# A minibinder on the surface of a CzcE family protein

The surface we are looking at belongs to a CzcE family metal-binding protein from Pseudomonadota. It combines a short helix near the N-terminus, a loop running into a strand, and part of the C-terminal tail. Our binder is a helical protein of 90 residues.

Target sequence: MTPTQRAALFGSPAPVPTATRTITLASGMKYVNVNSGETVAFKAEAQTVAWTFLESIQGTSVRMSTILPDIPESQGIWVHVSRSKLLTP

Starting binder: SSEMEAKVEDVLAAMKSLPYMKDPRQKEQSLRIMETLLEEYAKENPSKRRPVMRAWNRLRRAVEAGKSPKEIRREVREARREIRRVVRAP

Modelled complex:
Amino acid sequence: MTPTQRAALFGSPAPVPTATRTITLASGMKYVNVNSGETVAFKAEAQTVAWTFLESIQGTSVRMSTILPDIPESQGIWVHVSRSKLLTP
Amino acid sequence: SSEMEAKVEDVLAAMKSLPYMKDPRQKEQSLRIMETLLEEYAKENPSKRRPVMRAWNRLRRAVEAGKSPKEIRREVREARREIRRVVRAP
Repeated sequence: MTPTQRAALFGSPAPVPTATRTITLASGMKYVNVNSGETVAFKAEAQTVAWTFLESIQGTSVRMSTILPDIPESQGIWVHVSRSKLLTP
Repeated sequence: SSEMEAKVEDVLAAMKSLPYMKDPRQKEQSLRIMETLLEEYAKENPSKRRPVMRAWNRLRRAVEAGKSPKEIRREVREARREIRRVVRAP
């Protein structure tokens, strides 16, 4: 299974203009916070890619390199996906 | 391997999206990816195959049967608990 196929567990690629905000990936960055269901653009040196995150119960953490395997700057960064407010128990 | 264990943890994290998943194509794709990764783990860890795949199949069947979000949320909790227990065992 390819890394790109595995990324689909956490959401889908999105057109950059649909992102509600942009996070610039920087040296020393350890984590980013995103909301369930949010579309976020991630700006790296060579490219900008947007991702729409799936809704998650109780929230979750995933390595950014799992979602963006072709972006070298994603290494070592965790994505904290906040719990969904829509279906909380 | 530690890489394969990290992939199992990714599956366990992704399971938390199943109760909210309404798109049938996304749901089918997610289930297929999860099963493939767990089968890869089972091939590397034959003694753990039966309990891992039994826990997975119970969850998968509940999702495929169209159980309620509340029921699927319960099945996700149980599958995550059991699979994590088996993976972490000596």

Every structure and every effect on binding here is computed, with no experimental measurement behind it. Each variant is built on the best design so far, the incumbent, and compared with it.

## The target's N-terminal helix and neighboring loop

We begin with T36G, in the binder's second helix, where the threonine rests against the target's Met1. The replacement is predicted to be tolerated, with no real gain, so the incumbent stays. Glycine hardly reaches Met1, while binder Ile33 picks up target Gln5. The threonine's contact seems dispensable.

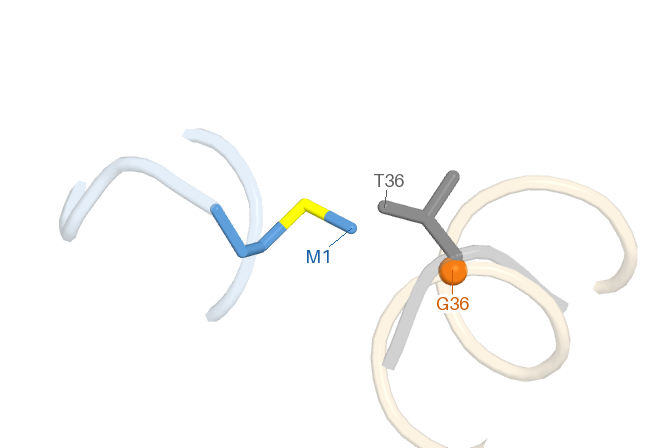
T36G beside target Met1, with the old side chain gray, the new one orange and target residues blue, as in all the close-ups. Dashes in these pictures mark polar contacts in a single prediction; some don't hold up in repeat predictions, and the text doesn't count them.

Next comes A14V/Q26R. Ala14, in the binder's first helix, sits against target Leu9 and Phe10. Gln26, in the second, hydrogen-bonds to the backbone of target Ala8 and touches Leu54. By the model, this variant is far less likely to bind, and it has no reliable placement. Either larger side chain could be crowding the interface.

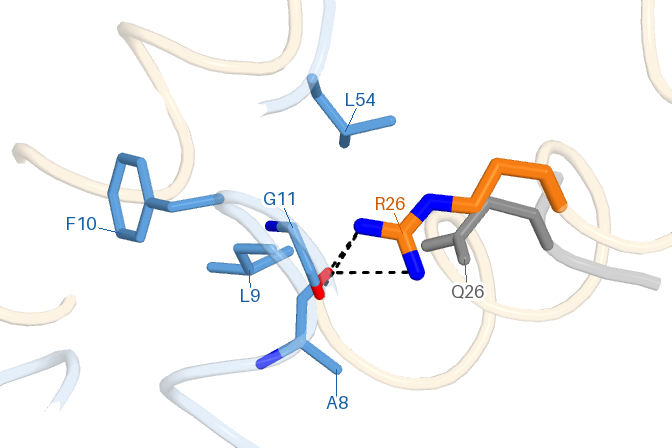
Q26R with target Ala8, Leu9, Phe10 and Leu54.

In Y20D/I33H, the binder's loop residue Tyr20 starts out against target Glu55, Ser56, Ile57, Ser84 and Leu87, and Ile33 against Met1 and Leu9. The pair is predicted to be severely damaging, and no trustworthy complex emerges. Aspartate may be repelled by Glu55, or histidine may suit the nonpolar patch poorly.

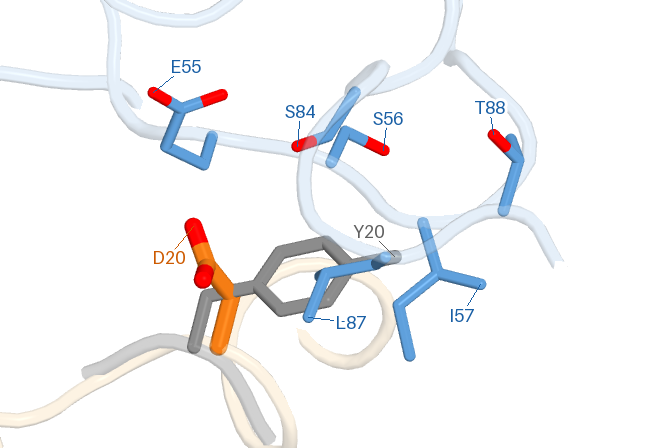
Y20D with target Glu55, Ser56, Ile57, Ser84 and Leu87.

K7D reverses a charge in the binder's first helix, where lysine lies against the likewise positive Arg6 of the target. Predicted binding is essentially unchanged, and we keep the lysine. Aspartate does form a salt bridge with Arg6, but water may compete well enough to cancel the benefit.

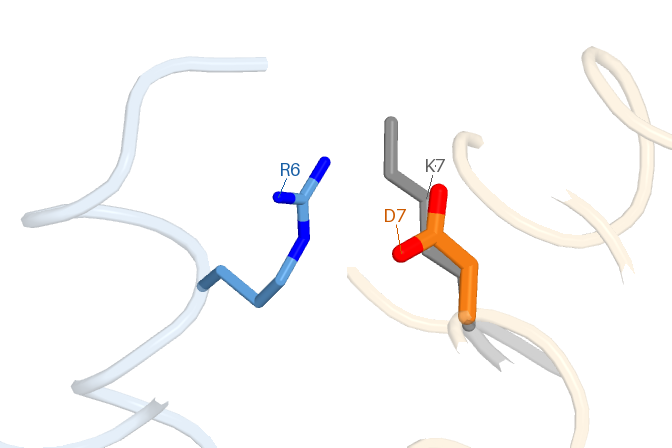
K7D next to target Arg6.

A14Y, on its own, puts an aromatic ring where the binder's methyl group meets target Leu9 and Phe10. This is computed to be highly unfavorable. The model cannot settle on a bound arrangement, which suggests there is little spare room here.

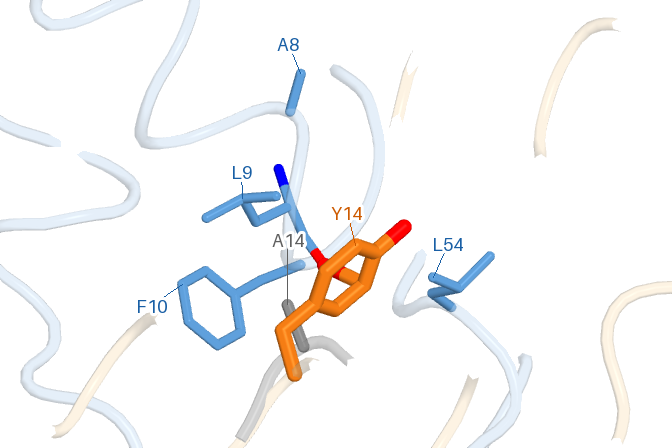
A14Y with target Ala8, Leu9, Phe10 and Leu54.

K7Q/A14M neutralizes the lysine beside target Arg6 and lengthens the side chain facing Leu9 and Phe10. It is predicted to impair binding greatly, again without a dependable structure. Since position 7 accepts even a charge reversal, methionine is the likelier cause, though it is not tested alone.

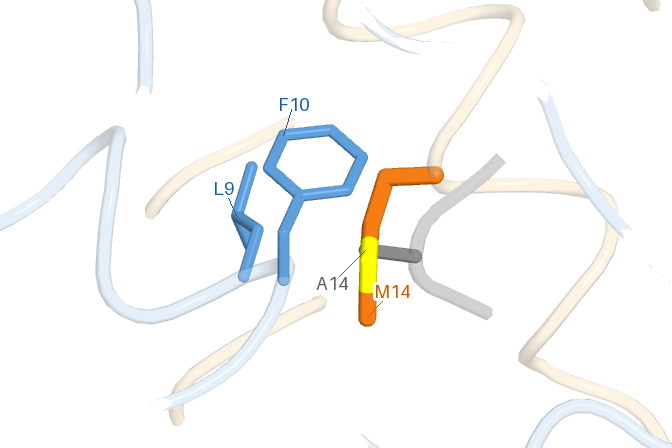
A14M against target Leu9 and Phe10.

## Around the target's Arg63 and Leu54–Ile57

With A6Q/M21F, we enlarge residues that only graze the target: binder Ala6 near Arg63, and the loop's Met21 near Leu54. The variant is predicted to weaken binding and is set aside. Both new side chains reach those neighbors, and binder Glu3 and Asp10 form salt bridges with Arg6. However, binder Ile33 and Thr36 lose Met1, so the binder may have shifted at a net cost.

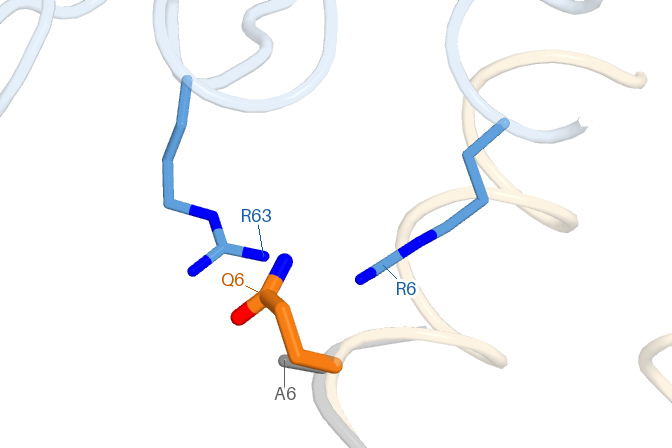
A6Q with target Arg6 and Arg63.

Y20Q exchanges the binder's ring, spread across target Glu55 to Ile57, Ser84 and Leu87, for an amide. The replacement is predicted to strengthen binding, and this variant becomes the incumbent. Glutamine still touches Glu55, Ile57 and Leu87, and now hydrogen-bonds to Ser84 and the Ile57 backbone. Those bonds probably outweigh the ring's broader coverage.

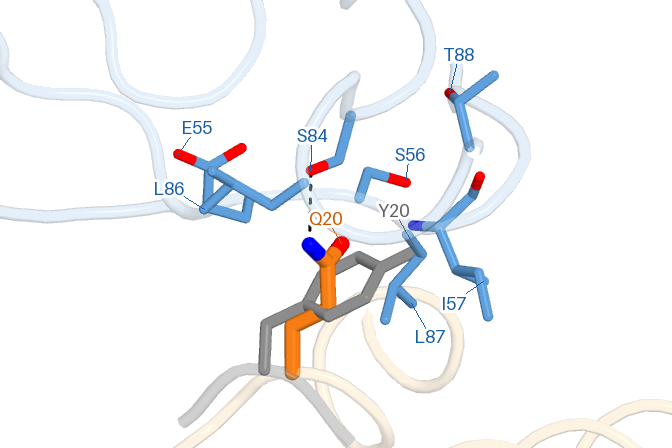
Y20Q among target Glu55, Ser56, Ile57, Ser84 and Leu87.

A6H returns to the binder alanine that just brushes target Arg63. The computed effect is neutral, so it is not adopted. Histidine leans on Arg63, and binder Glu3 and Asp10 pair with Arg6. Once again, added contacts along this edge seem to buy little.

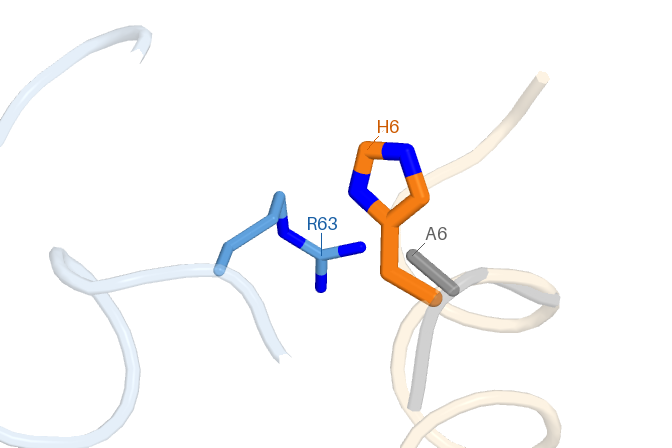
A6H beside target Arg63.

S17A removes a hydroxyl from the binder's first helix, where serine touches target Leu54 and hydrogen-bonds to the Glu55 backbone. By the model, the variant is less likely to bind, and serine stays. Alanine only skims Glu55 and Ser56, and binder Lys16 and Gln20 both lose their bonds to the Ile57 backbone. The hydroxyl apparently holds a wider network in register.

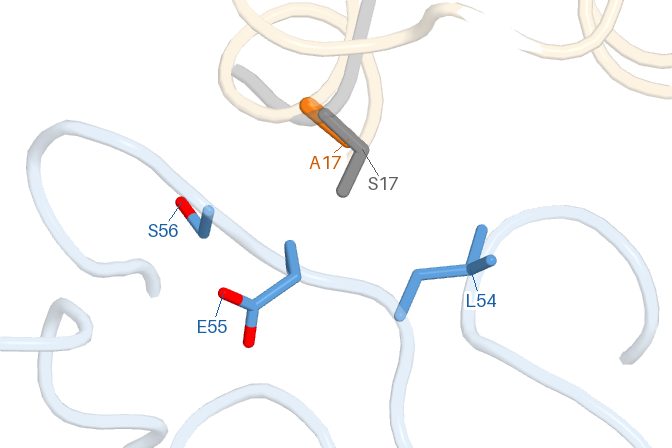
S17A with target Leu54, Glu55 and Ser56.

## The target's Leu9–Phe10 patch and Ile57 loop

A14P places a compact ring at the binder alanine facing target Leu9 and Phe10. It is predicted to be very damaging. Proline keeps those contacts, but binder Asp10 loses Phe10 and Lys7 leaves Arg6. Proline lacks the backbone NH that a helix relies on, so distortion is a plausible explanation.

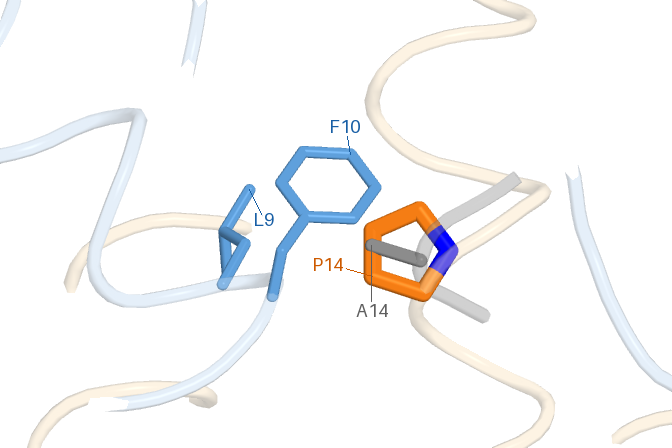
A14P against target Leu9 and Phe10.

Now consider K16N/R73Y. Binder Lys16 hydrogen-bonds to the backbones of target Ile57 and Gly59 and touches Thr60, while Arg73, in the binder's fourth helix, contacts Ile57. Together the replacements are computed to be favorable, and both join Y20Q in the incumbent. Asparagine keeps the hydrogen bonds and trades Thr60 for side-chain contact with Ile57, while tyrosine covers Ile57 and Gln58. Binder Asp10 also gains a salt bridge with Arg6. A snugger fit around the loop may explain the result, but we cannot credit either replacement alone.

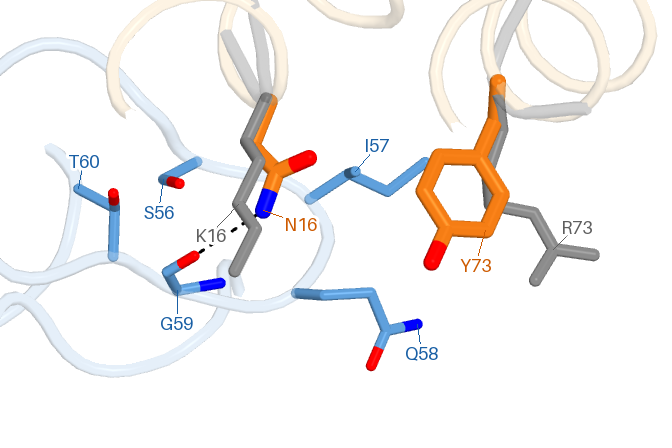
K16N/R73Y around target Ile57, Gln58, Gly59 and Thr60.

A14L/N16S enlarges the binder residue at target Leu9 and Phe10 and shortens the one bonded to Ile57 and Gly59. The model makes binding far less likely and finds no credible docking arrangement. Leucine fits the pattern of crowding at position 14, although serine may contribute.

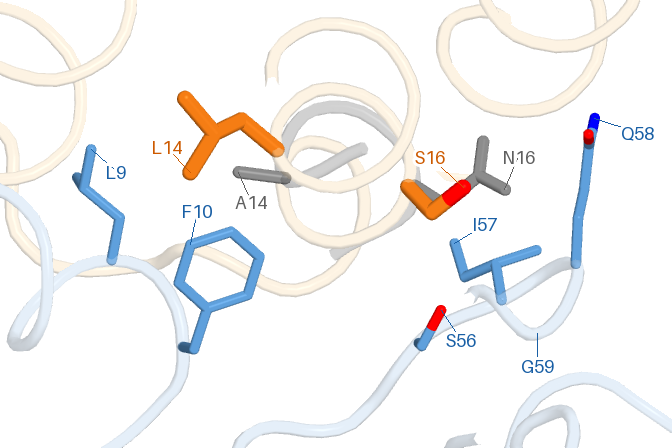
A14L/N16S with target Leu9, Phe10, Ile57 and Gly59.

## The binder's second helix and adjoining loop

Q26H replaces a binder glutamine that, in this incumbent, simply rests on target Leu54. It is predicted to be tolerated without advantage, so glutamine remains. Histidine hydrogen-bonds to the Ala8 backbone and touches Gly11 and Leu54. Elsewhere, binder Asp10 loses its bridge to Arg6 and Glu40 its bond to Met1, so gains and losses may cancel.

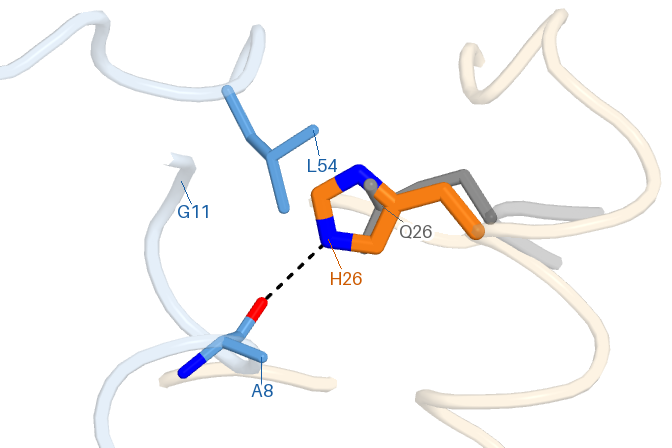
Q26H with target Ala8, Gly11 and Leu54.

Q20N/M34H shortens the binder amide bonded to target Ile57 and Ser84, and changes the methionine lying against Leu9. This is predicted to impair binding, and the incumbent holds. Histidine still meets Leu9, but asparagine retains only a contact with Ile57, without the hydrogen bonds. It is probably too short, though the more polar histidine may share the cost.

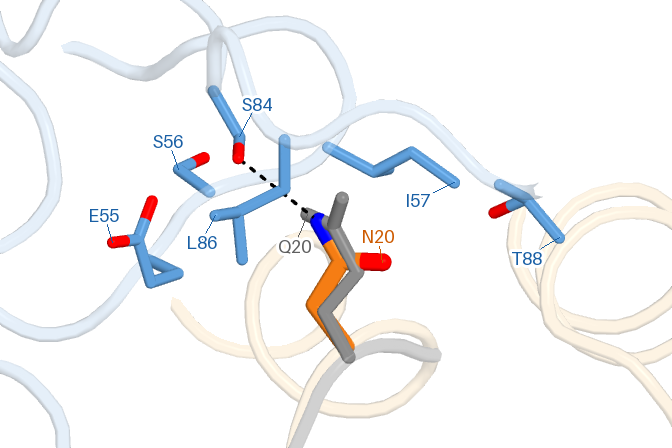
Q20N with target Glu55, Ile57 and Ser84.

In I33N/E40F, binder Ile33 starts out against target Met1, Gln5 and Leu9, and Glu40 hydrogen-bonds to the Met1 backbone. The combination is computed to be strongly unfavorable. Asparagine makes only glancing contact and phenylalanine finds no stable partner. Binder Met34 also loses Leu9, and Ala13 its backbone bond to Thr60. Weakened nonpolar packing is a likely cause, but the lost Glu40 bond could matter too.

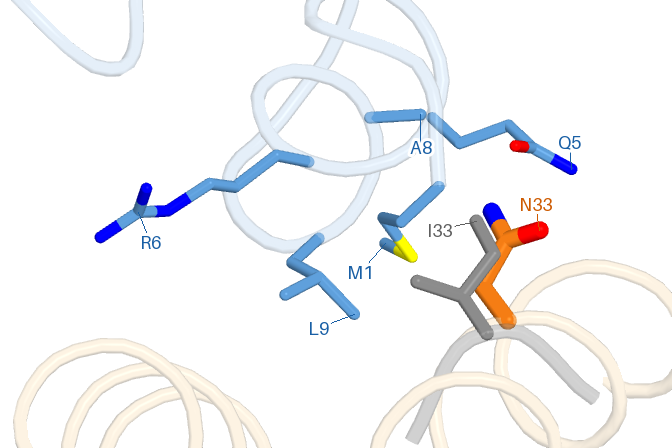
I33N with target Met1, Gln5, Ala8 and Leu9.

## The whole interface

The best design carries K16N/Y20Q/R73Y. It is predicted to bind more strongly than the starting binder, and its interface is modelled with confidence.

Final binder: SSEMEAKVEDVLAAMNSLPQMKDPRQKEQSLRIMETLLEEYAKENPSKRRPVMRAWNRLRRAVEAGKSPKEIYREVREARREIRRVVRAP

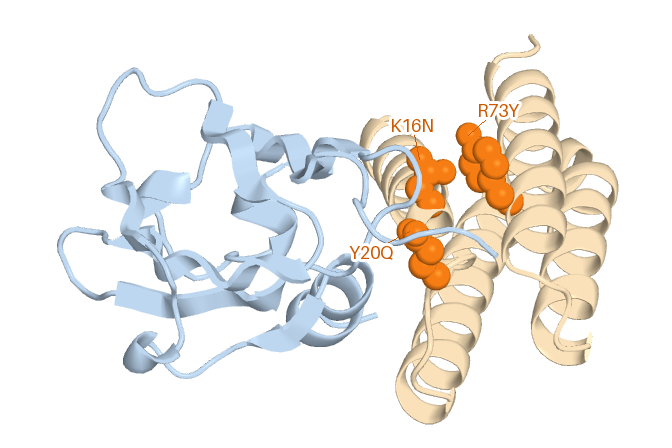
The final complex, with the target pale blue, the binder pale orange and the side chains that differ from the start as orange spheres.

So what does this target want? At its N-terminal helix, the predictions favor a close, nonpolar fit. Binder Ala13 and Ala14 lie against Phe10, while Ala14, Ile33 and Met34 cover Leu9. Keep alanine at 14, avoiding bulk and proline. Hydrophobic side chains look safest at 33 and 34, although their polar replacements appear only in pairs.

At the target's Ile57 loop, the predictions favor well-placed hydrogen bonds. That means serine at binder position 17 for the Glu55 backbone, and a neutral amide at 20 with glutamine's reach to Ile57 and Ser84. Asn16 and Tyr73 are favored as a pair, flanking the target's Ile57.

Toward the edges, binder Asp10 pairs with target Arg6 and Arg63 throughout much of the final interface's charged rim, but the single replacements at binder positions 6, 7, 26 and 36 leave predicted binding about the same. The predictions favor protecting the tight fit at Leu9 and Phe10 and the bonds to the loop over collecting extra contacts around them.